# Mutating a minibinder against a DUF6314 protein

The target is a DUF6314 domain-containing protein from Rhodobacterales, possibly one domain of a longer chain.

Target sequence: MPQLNDFTGHWTLSRQILQANGPEGRFTGQAVFTPEGAGLRYHEAGQLVLAGEAAMRAERDYLWQAEGGQIVVRFEDGRDFHRFDPRLAEAAHWCDPDDYRVRYDFARWPDWSSEWRVTGPRKDYVMISRYTRG

The site lies on the target's β-strands and mixes hydrophobic and aromatic side chains with charged ones. The binder has 64 residues.

Starting binder: MTEFERQLDELFPDLSPEQREKEIDLLEQHAEYYADEGAVFYHTNPDGITLRFTQKEVREYREQ

The two are predicted to dock like this:
Amino acid sequence: MPQLNDFTGHWTLSRQILQANGPEGRFTGQAVFTPEGAGLRYHEAGQLVLAGEAAMRAERDYLWQAEGGQIVVRFEDGRDFHRFDPRLAEAAHWCDPDDYRVRYDFARWPDWSSEWRVTGPRKDYVMISRYTRG
Amino acid sequence: MTEFERQLDELFPDLSPEQREKEIDLLEQHAEYYADEGAVFYHTNPDGITLRFTQKEVREYREQ
């Protein structure tokens, strides 16, 4: 079971995006957790490719903090995103009109993954992200 | 004119309205694959011109 500080450092990130009725996507890049305030700043950057299209570079940030046995994840501007207990490793987030649900997998730590399932009027996809050290 | 709109004009100077909308649909498709609005994307055309955009900027453009 990882604690917050176990995420600190550099990760190779590989991601698959599987749509119900659309093209498959892939992202390859890096993720890094660095100390910031009472928690960690998560930063990812890499190349996003939808099947048959040119690659686009993409990046994003989150803020991760430990609170009462949970890990709280916030957007860069401080708005709440989701929170999870590492022992249960599940969470949900409502972003009107879309429903976001995540399951983390820490069974093979330090290798870990997340699976996001996103559904809404114009969205129906699964995003699987795999992290390895370095 | 927003910075996003200025960059669009630089990126797609010679496309028909229909072709331009198809390219913008592609940018939007990429932007919608992240779990949040905070992702930043960079698209570089064959002439070396780079558009920096976010999901929010594409959505706001579409709502005008």

The binder's second helix lies against target L48, L50 and M56 and reaches K123 and Y125. The loop that follows approaches target R60, Y62, F75, F81 and Y100. The binder's first strand then pairs with the target's backbone at R57 and E59.

All structures here are models, and whether a mutation helps, hurts or leaves binding alone is computed rather than measured.

## A39→P/F53→N

Between the starting design and the A39→P/F53→N mutant, the better predicted binder is the starting design. Binder A39 sits in the loop against target R60, and F53, on the second strand, touches target M56. The mutant cannot be placed reliably on the target. Proline restricts the backbone and asparagine removes a hydrophobic ring, so either could be responsible.

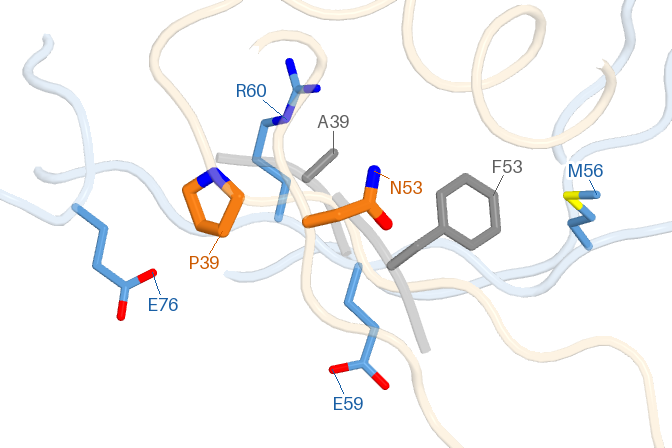
The A39→P/F53→N sites near target M56, E59, R60 and E76, with old side chains in gray, new ones in orange and target residues in blue. Here and below, any dashes link polar atoms that lie close in one sampled model; the text counts only contacts that most of the models share.

## L27→F

With L27→F in place, the binder is predicted to match the starting design. Leucine and phenylalanine both rest against target M56 from the second helix, so the ring finds no new partner. Hydrogen bonds elsewhere are traded without net benefit, and leucine stays.

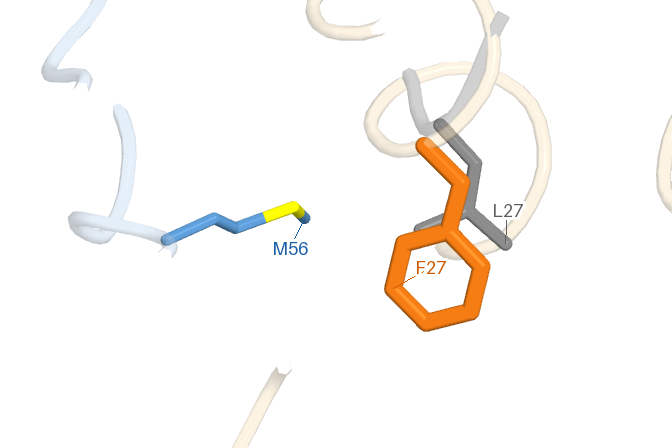
L27→F beside target M56.

## Q55→I

The mutation Q55→I leaves predicted binding about the same. Binder Q55, in the third helix, only grazes target K123, and isoleucine makes no lasting contact. Binder E32 also loses its salt bridge to K123, a hint that this ion pair is worth little. The mutation is not kept.

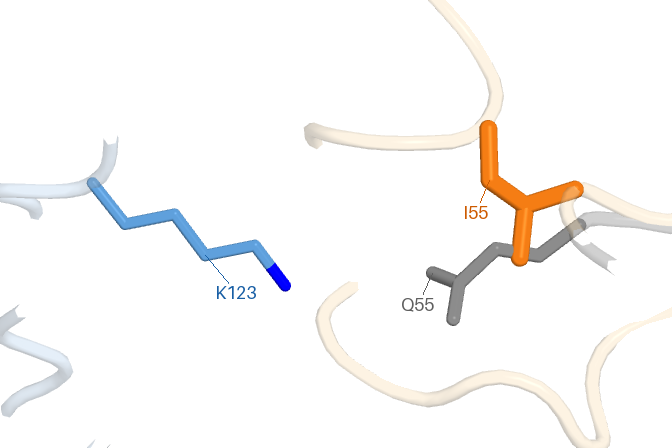
Q55→I with target K123.

## E32→A/F41→W

Neither the starting design nor the E32→A/F41→W mutant has a clear predicted edge. Alanine gives up the helix's salt bridge to target K123 but keeps the backbone hydrogen bond to Y125. On the first strand, tryptophan reaches target L48 and M56 as well as the A58 that phenylalanine touches. The two changes may offset each other or both be neutral, and neither is kept.

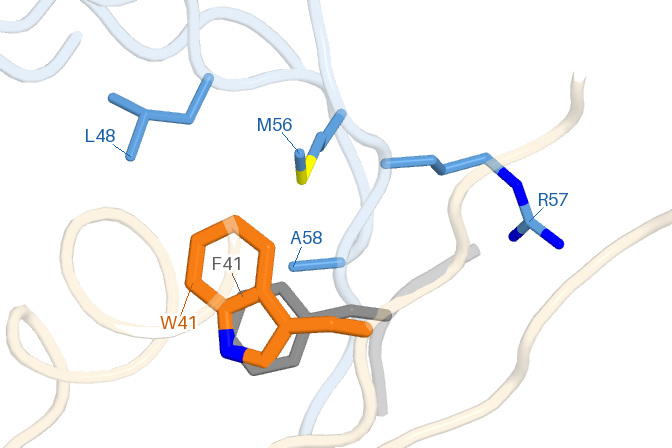
F41→W among target L48, M56, R57 and A58.

## Y34→L

Carrying Y34→L, the binder is expected to do about as well as the starting design. In the loop, tyrosine contacts target F27, A58 and R60. Leucine retains F27, meets R15 and L48, and hydrogen-bonds to R60 through its backbone. This looks like an even exchange, and tyrosine stays.

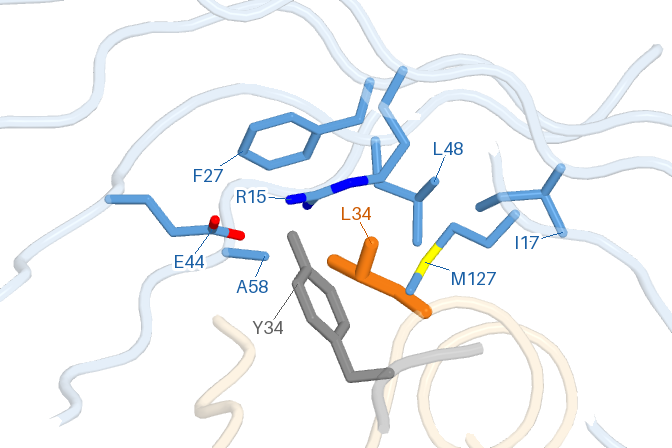
Y34→L with target R15, F27, L48 and A58.

## A35→I

Introducing A35→I makes no real difference to computed binding. This loop alanine faces target F81 and Y100, and isoleucine extends the contact to W116. However, binder D36 loses its salt bridge to target R60, and E32 its backbone bond to Y125. The extra hydrophobic surface may be paid for by disturbing the neighbors, and the starting design remains the reference.

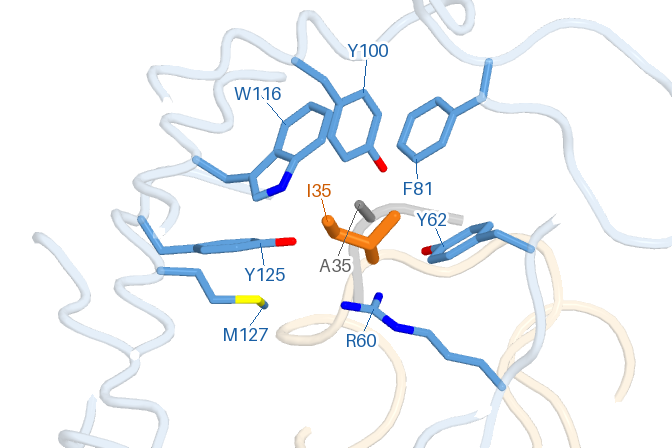
A35→I among target R60, F81, Y100 and W116.

## H30→F/V40→S

Of the starting design and the H30→F/V40→S mutant, the mutant is the better predicted binder. Histidine 30, on the second helix, lies against target L48, L50 and M56. Phenylalanine keeps all of these and adds A54 and A55. On the first strand, serine preserves valine's backbone pairing with target E59.

A fully nonpolar ring on a greasy patch is the likelier explanation, although the mutations are not tested separately. Both are carried forward in the best design so far.

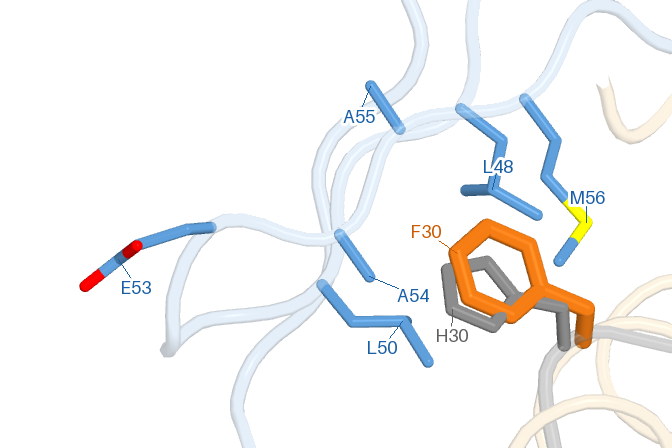
H30→F against target L48, L50, A54, A55 and M56.

## A39→E

With A39→E in place, the binder is predicted to underperform the best design so far. Glutamate trades alanine's contact with target R60 for Y62 and F75, hydrogen-bonding to Y62, and the whole binder shifts. Binder S40 loses its backbone pairing with target E59, which passes to Y42, and F41 leaves target A58. The new contacts apparently fail to make up for the disturbed strand pairing, so alanine stays.

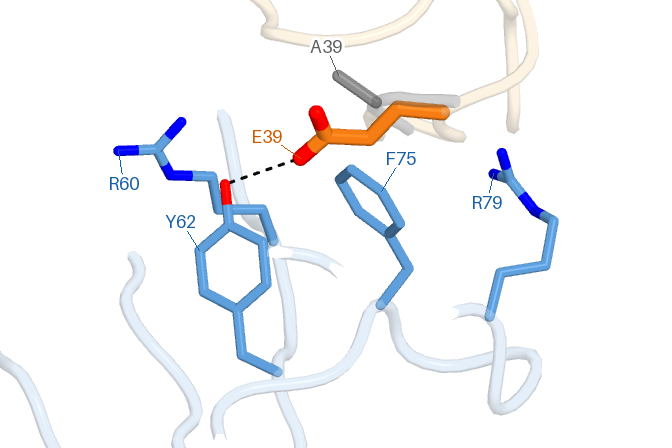
A39→E near target R60, Y62, F75 and R79, with the old binder laid onto the new pose.

## F53→L

The mutation F53→L brings a steep decline in predicted binding. Binder F53 touches only target M56, yet with leucine there the model finds no convincing complex. That single contact hardly explains so large a loss. The ring may also support the binder's own fold, which would fit the earlier result with asparagine, and it is retained.

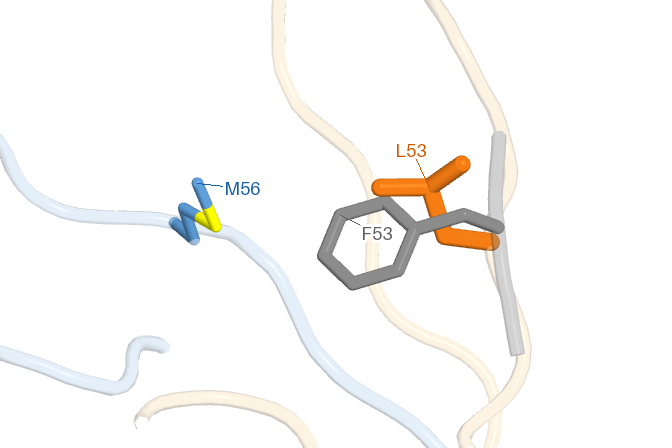
F53→L beside target M56.

## F41→N

Set against the F41→N mutant, the best design so far is by far the better predicted binder. Phenylalanine covers target A58 from the middle of the paired strand, whereas the mutant has no dependable docking position. A small polar amide probably cannot replace that hydrophobic cover, and asparagine is also a poor strand former.

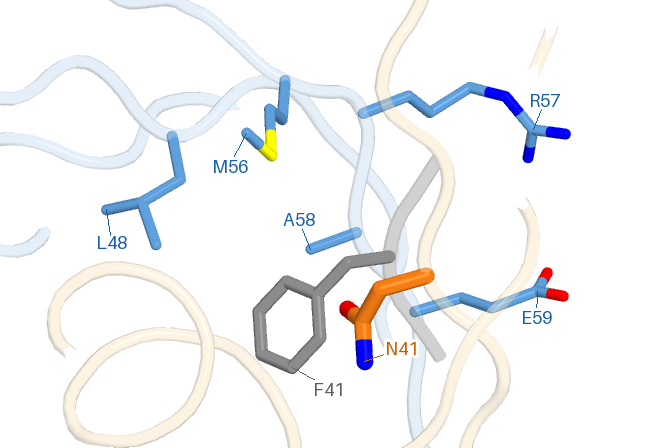
F41→N near target L48, M56 and A58, with the mutant laid onto the earlier design's pose.

## Y42→R

Once Y42→R is in place, the binder is expected to fall far behind the best design so far. Tyrosine pairs its backbone with target R57, lies against R57 and E59, and hydrogen-bonds to E59. With arginine, no trustworthy pose emerges. Although arginine could in principle pair with E59, it removes the ring and puts a positive charge beside R57, which may explain the loss.

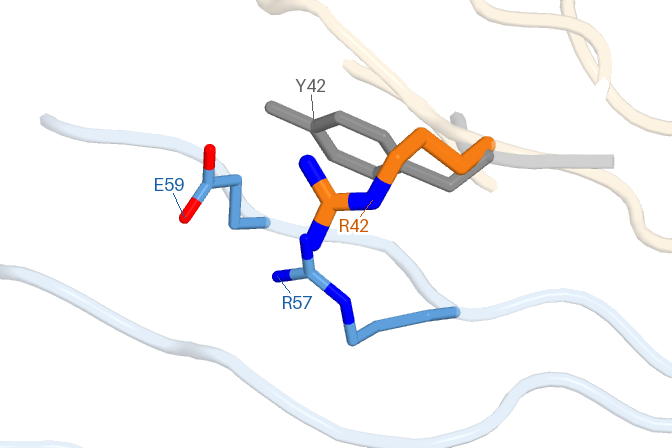
Y42→R beside target R57 and E59, with the mutant laid onto the earlier design's pose.

## F41→Y

The mutation F41→Y lowers predicted binding. Tyrosine keeps phenylalanine's contact with target A58 and adds L48, so the contacts alone do not explain the decline. Its hydroxyl may be costly to bury among nonpolar side chains. Phenylalanine stays.

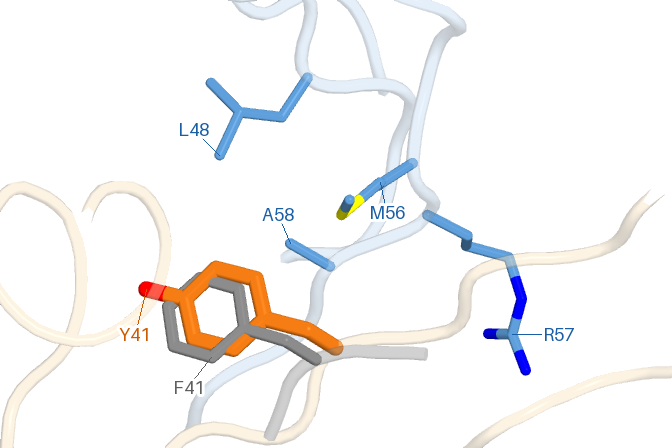
F41→Y among target L48, M56, R57 and A58.

## A35→P

Between the best design so far and the A35→P mutant, the prediction favors the mutant. In this background, the loop alanine touches only target Y100. Proline nestles against Y62, F75, F81 and Y100, and its backbone hydrogen-bonds to R60. Next door, binder D36 gains a salt bridge to target R79, while E32 loses its bridge to K123.

Proline's compact ring suits aromatic surroundings, and it probably stiffens the loop in a useful shape, which isoleucine would not do. The mutation is carried forward.

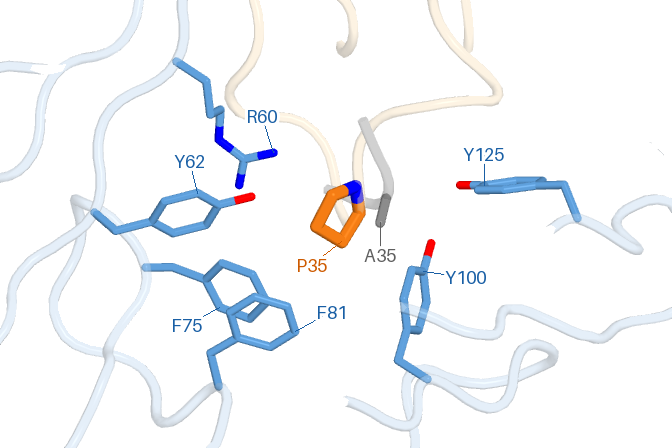
A35→P among target R60, Y62, F75, F81 and Y100.

## E32→S

With E32→S in place, the binder is predicted to outbind the best design so far. By now the glutamate has no salt bridge and holds target K123 and Y125 only through its backbone. Serine keeps those bonds and fits against K123. Nearby, binder F30 trades target A55 for V49, and Y33 leaves Q19 for G25 and L48.

Shedding a long, unpaired charge may let the end of the helix settle better. Serine joins the best design so far.

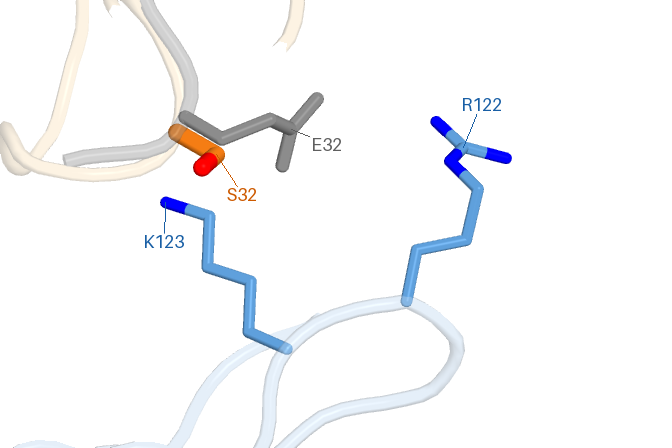
E32→S beside target R122 and K123.

## D36→N

Making the D36→N mutation leaves computed binding essentially unchanged. Both side chains lie against target F75 from the loop, and the salt bridge to R79 becomes a hydrogen bond. A neutral polar partner seems to serve that arginine about as well as a charged one. Aspartate is retained.

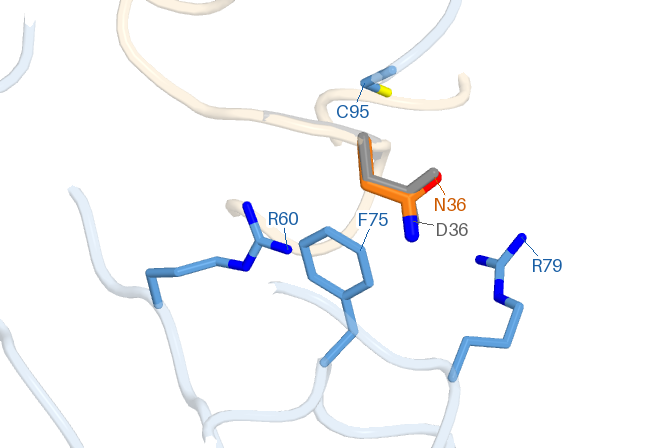
D36→N with target R60, F75, R79 and C95.

## P35→L

Of the best design so far and the P35→L mutant, the former is much the stronger predicted binder. Leucine loses proline's contacts with target Y62, F75, F81 and Y100, along with the backbone bond to R60, and touches Y125 instead. Binder L26 also comes away from target A54 and M56. Since isoleucine earlier matched alanine, bulk alone is an unlikely explanation, and proline's shape and rigidity probably matter. Proline stays.

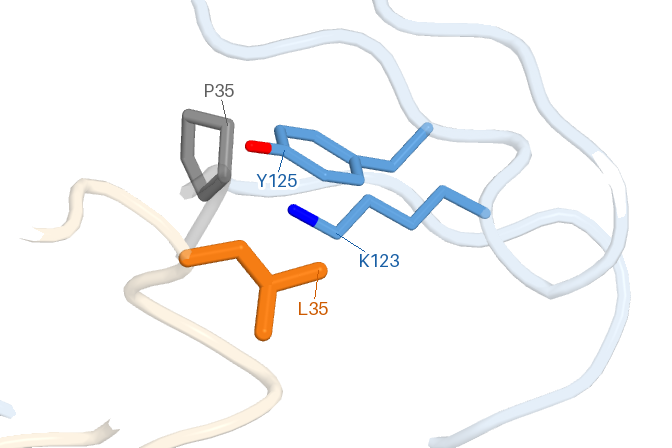
P35→L near target K123 and Y125, with the old binder laid onto the new pose.

## F30→H/H43→L

With F30→H/H43→L in place, the binder is predicted to do far worse than the best design so far. Histidine 30 still meets target L48, L50 and M56 but loses V49. On the first strand, leucine 43 only brushes the M56 that histidine lay against. Binder P35 also loses its backbone bond to target R60. The result agrees with a preference for phenylalanine at 30, but H43→L could account for some or all of it. Neither is kept.

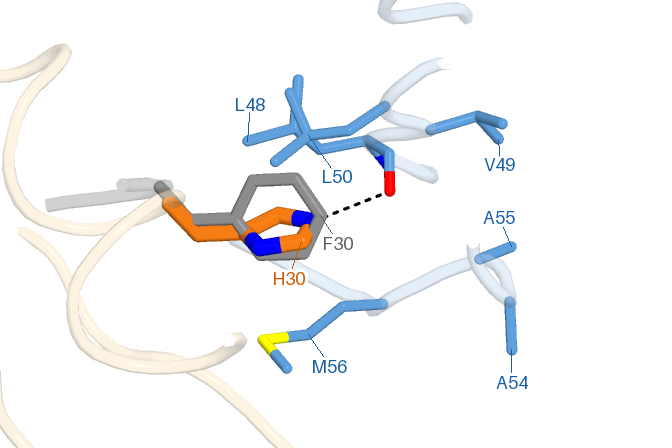
F30→H against target L48, V49, L50 and M56.

## The final design

The best design overall carries H30→F/E32→S/A35→P/V40→S. It is predicted to bind far better than the starting design, and its interface is modelled with confidence.

Final binder: MTEFERQLDELFPDLSPEQREKEIDLLEQFASYYPDEGASFYHTNPDGITLRFTQKEVREYREQ

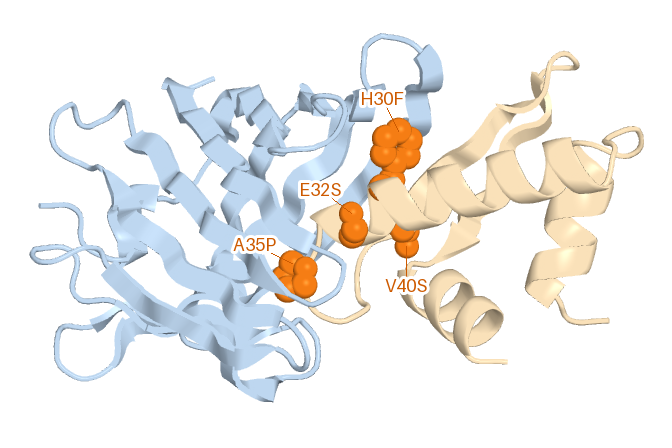
The final complex, with the target in pale blue, the binder in pale orange and the side chains that differ from the start as orange spheres.

## What this target wants from a binder

The predictions favor hydrophobic cover for target L48, V49, L50 and M56. Binder F30 supplies much of it, flanked by L26, L27, Y33 and H43, although phenylalanine's advantage at 30 is seen only in double mutants. At the end of that helix, they favor serine over glutamate at 32, with its backbone bonded to target K123 and Y125.

In the loop, the preferred residue at binder position 35 is proline, set among target Y62, F75, F81 and Y100. Position 36 takes aspartate or asparagine facing target R79. Position 39 is best left as alanine, since glutamate shifts the pose.

The models also favor intact backbone pairing of binder positions 40 and 42 with target E59 and R57. Tyrosine suits 42, and phenylalanine suits 41, where tryptophan may be tolerated. Phenylalanine at 53 is worth keeping even though it makes no direct contact in the final model.

The substitutions predicted to cost binding include asparagine or tyrosine at 41, arginine at 42, and leucine at 35 or 53. Simply enlarging a hydrophobic side chain, as with phenylalanine at 27 or isoleucine at 35, brings no computed gain.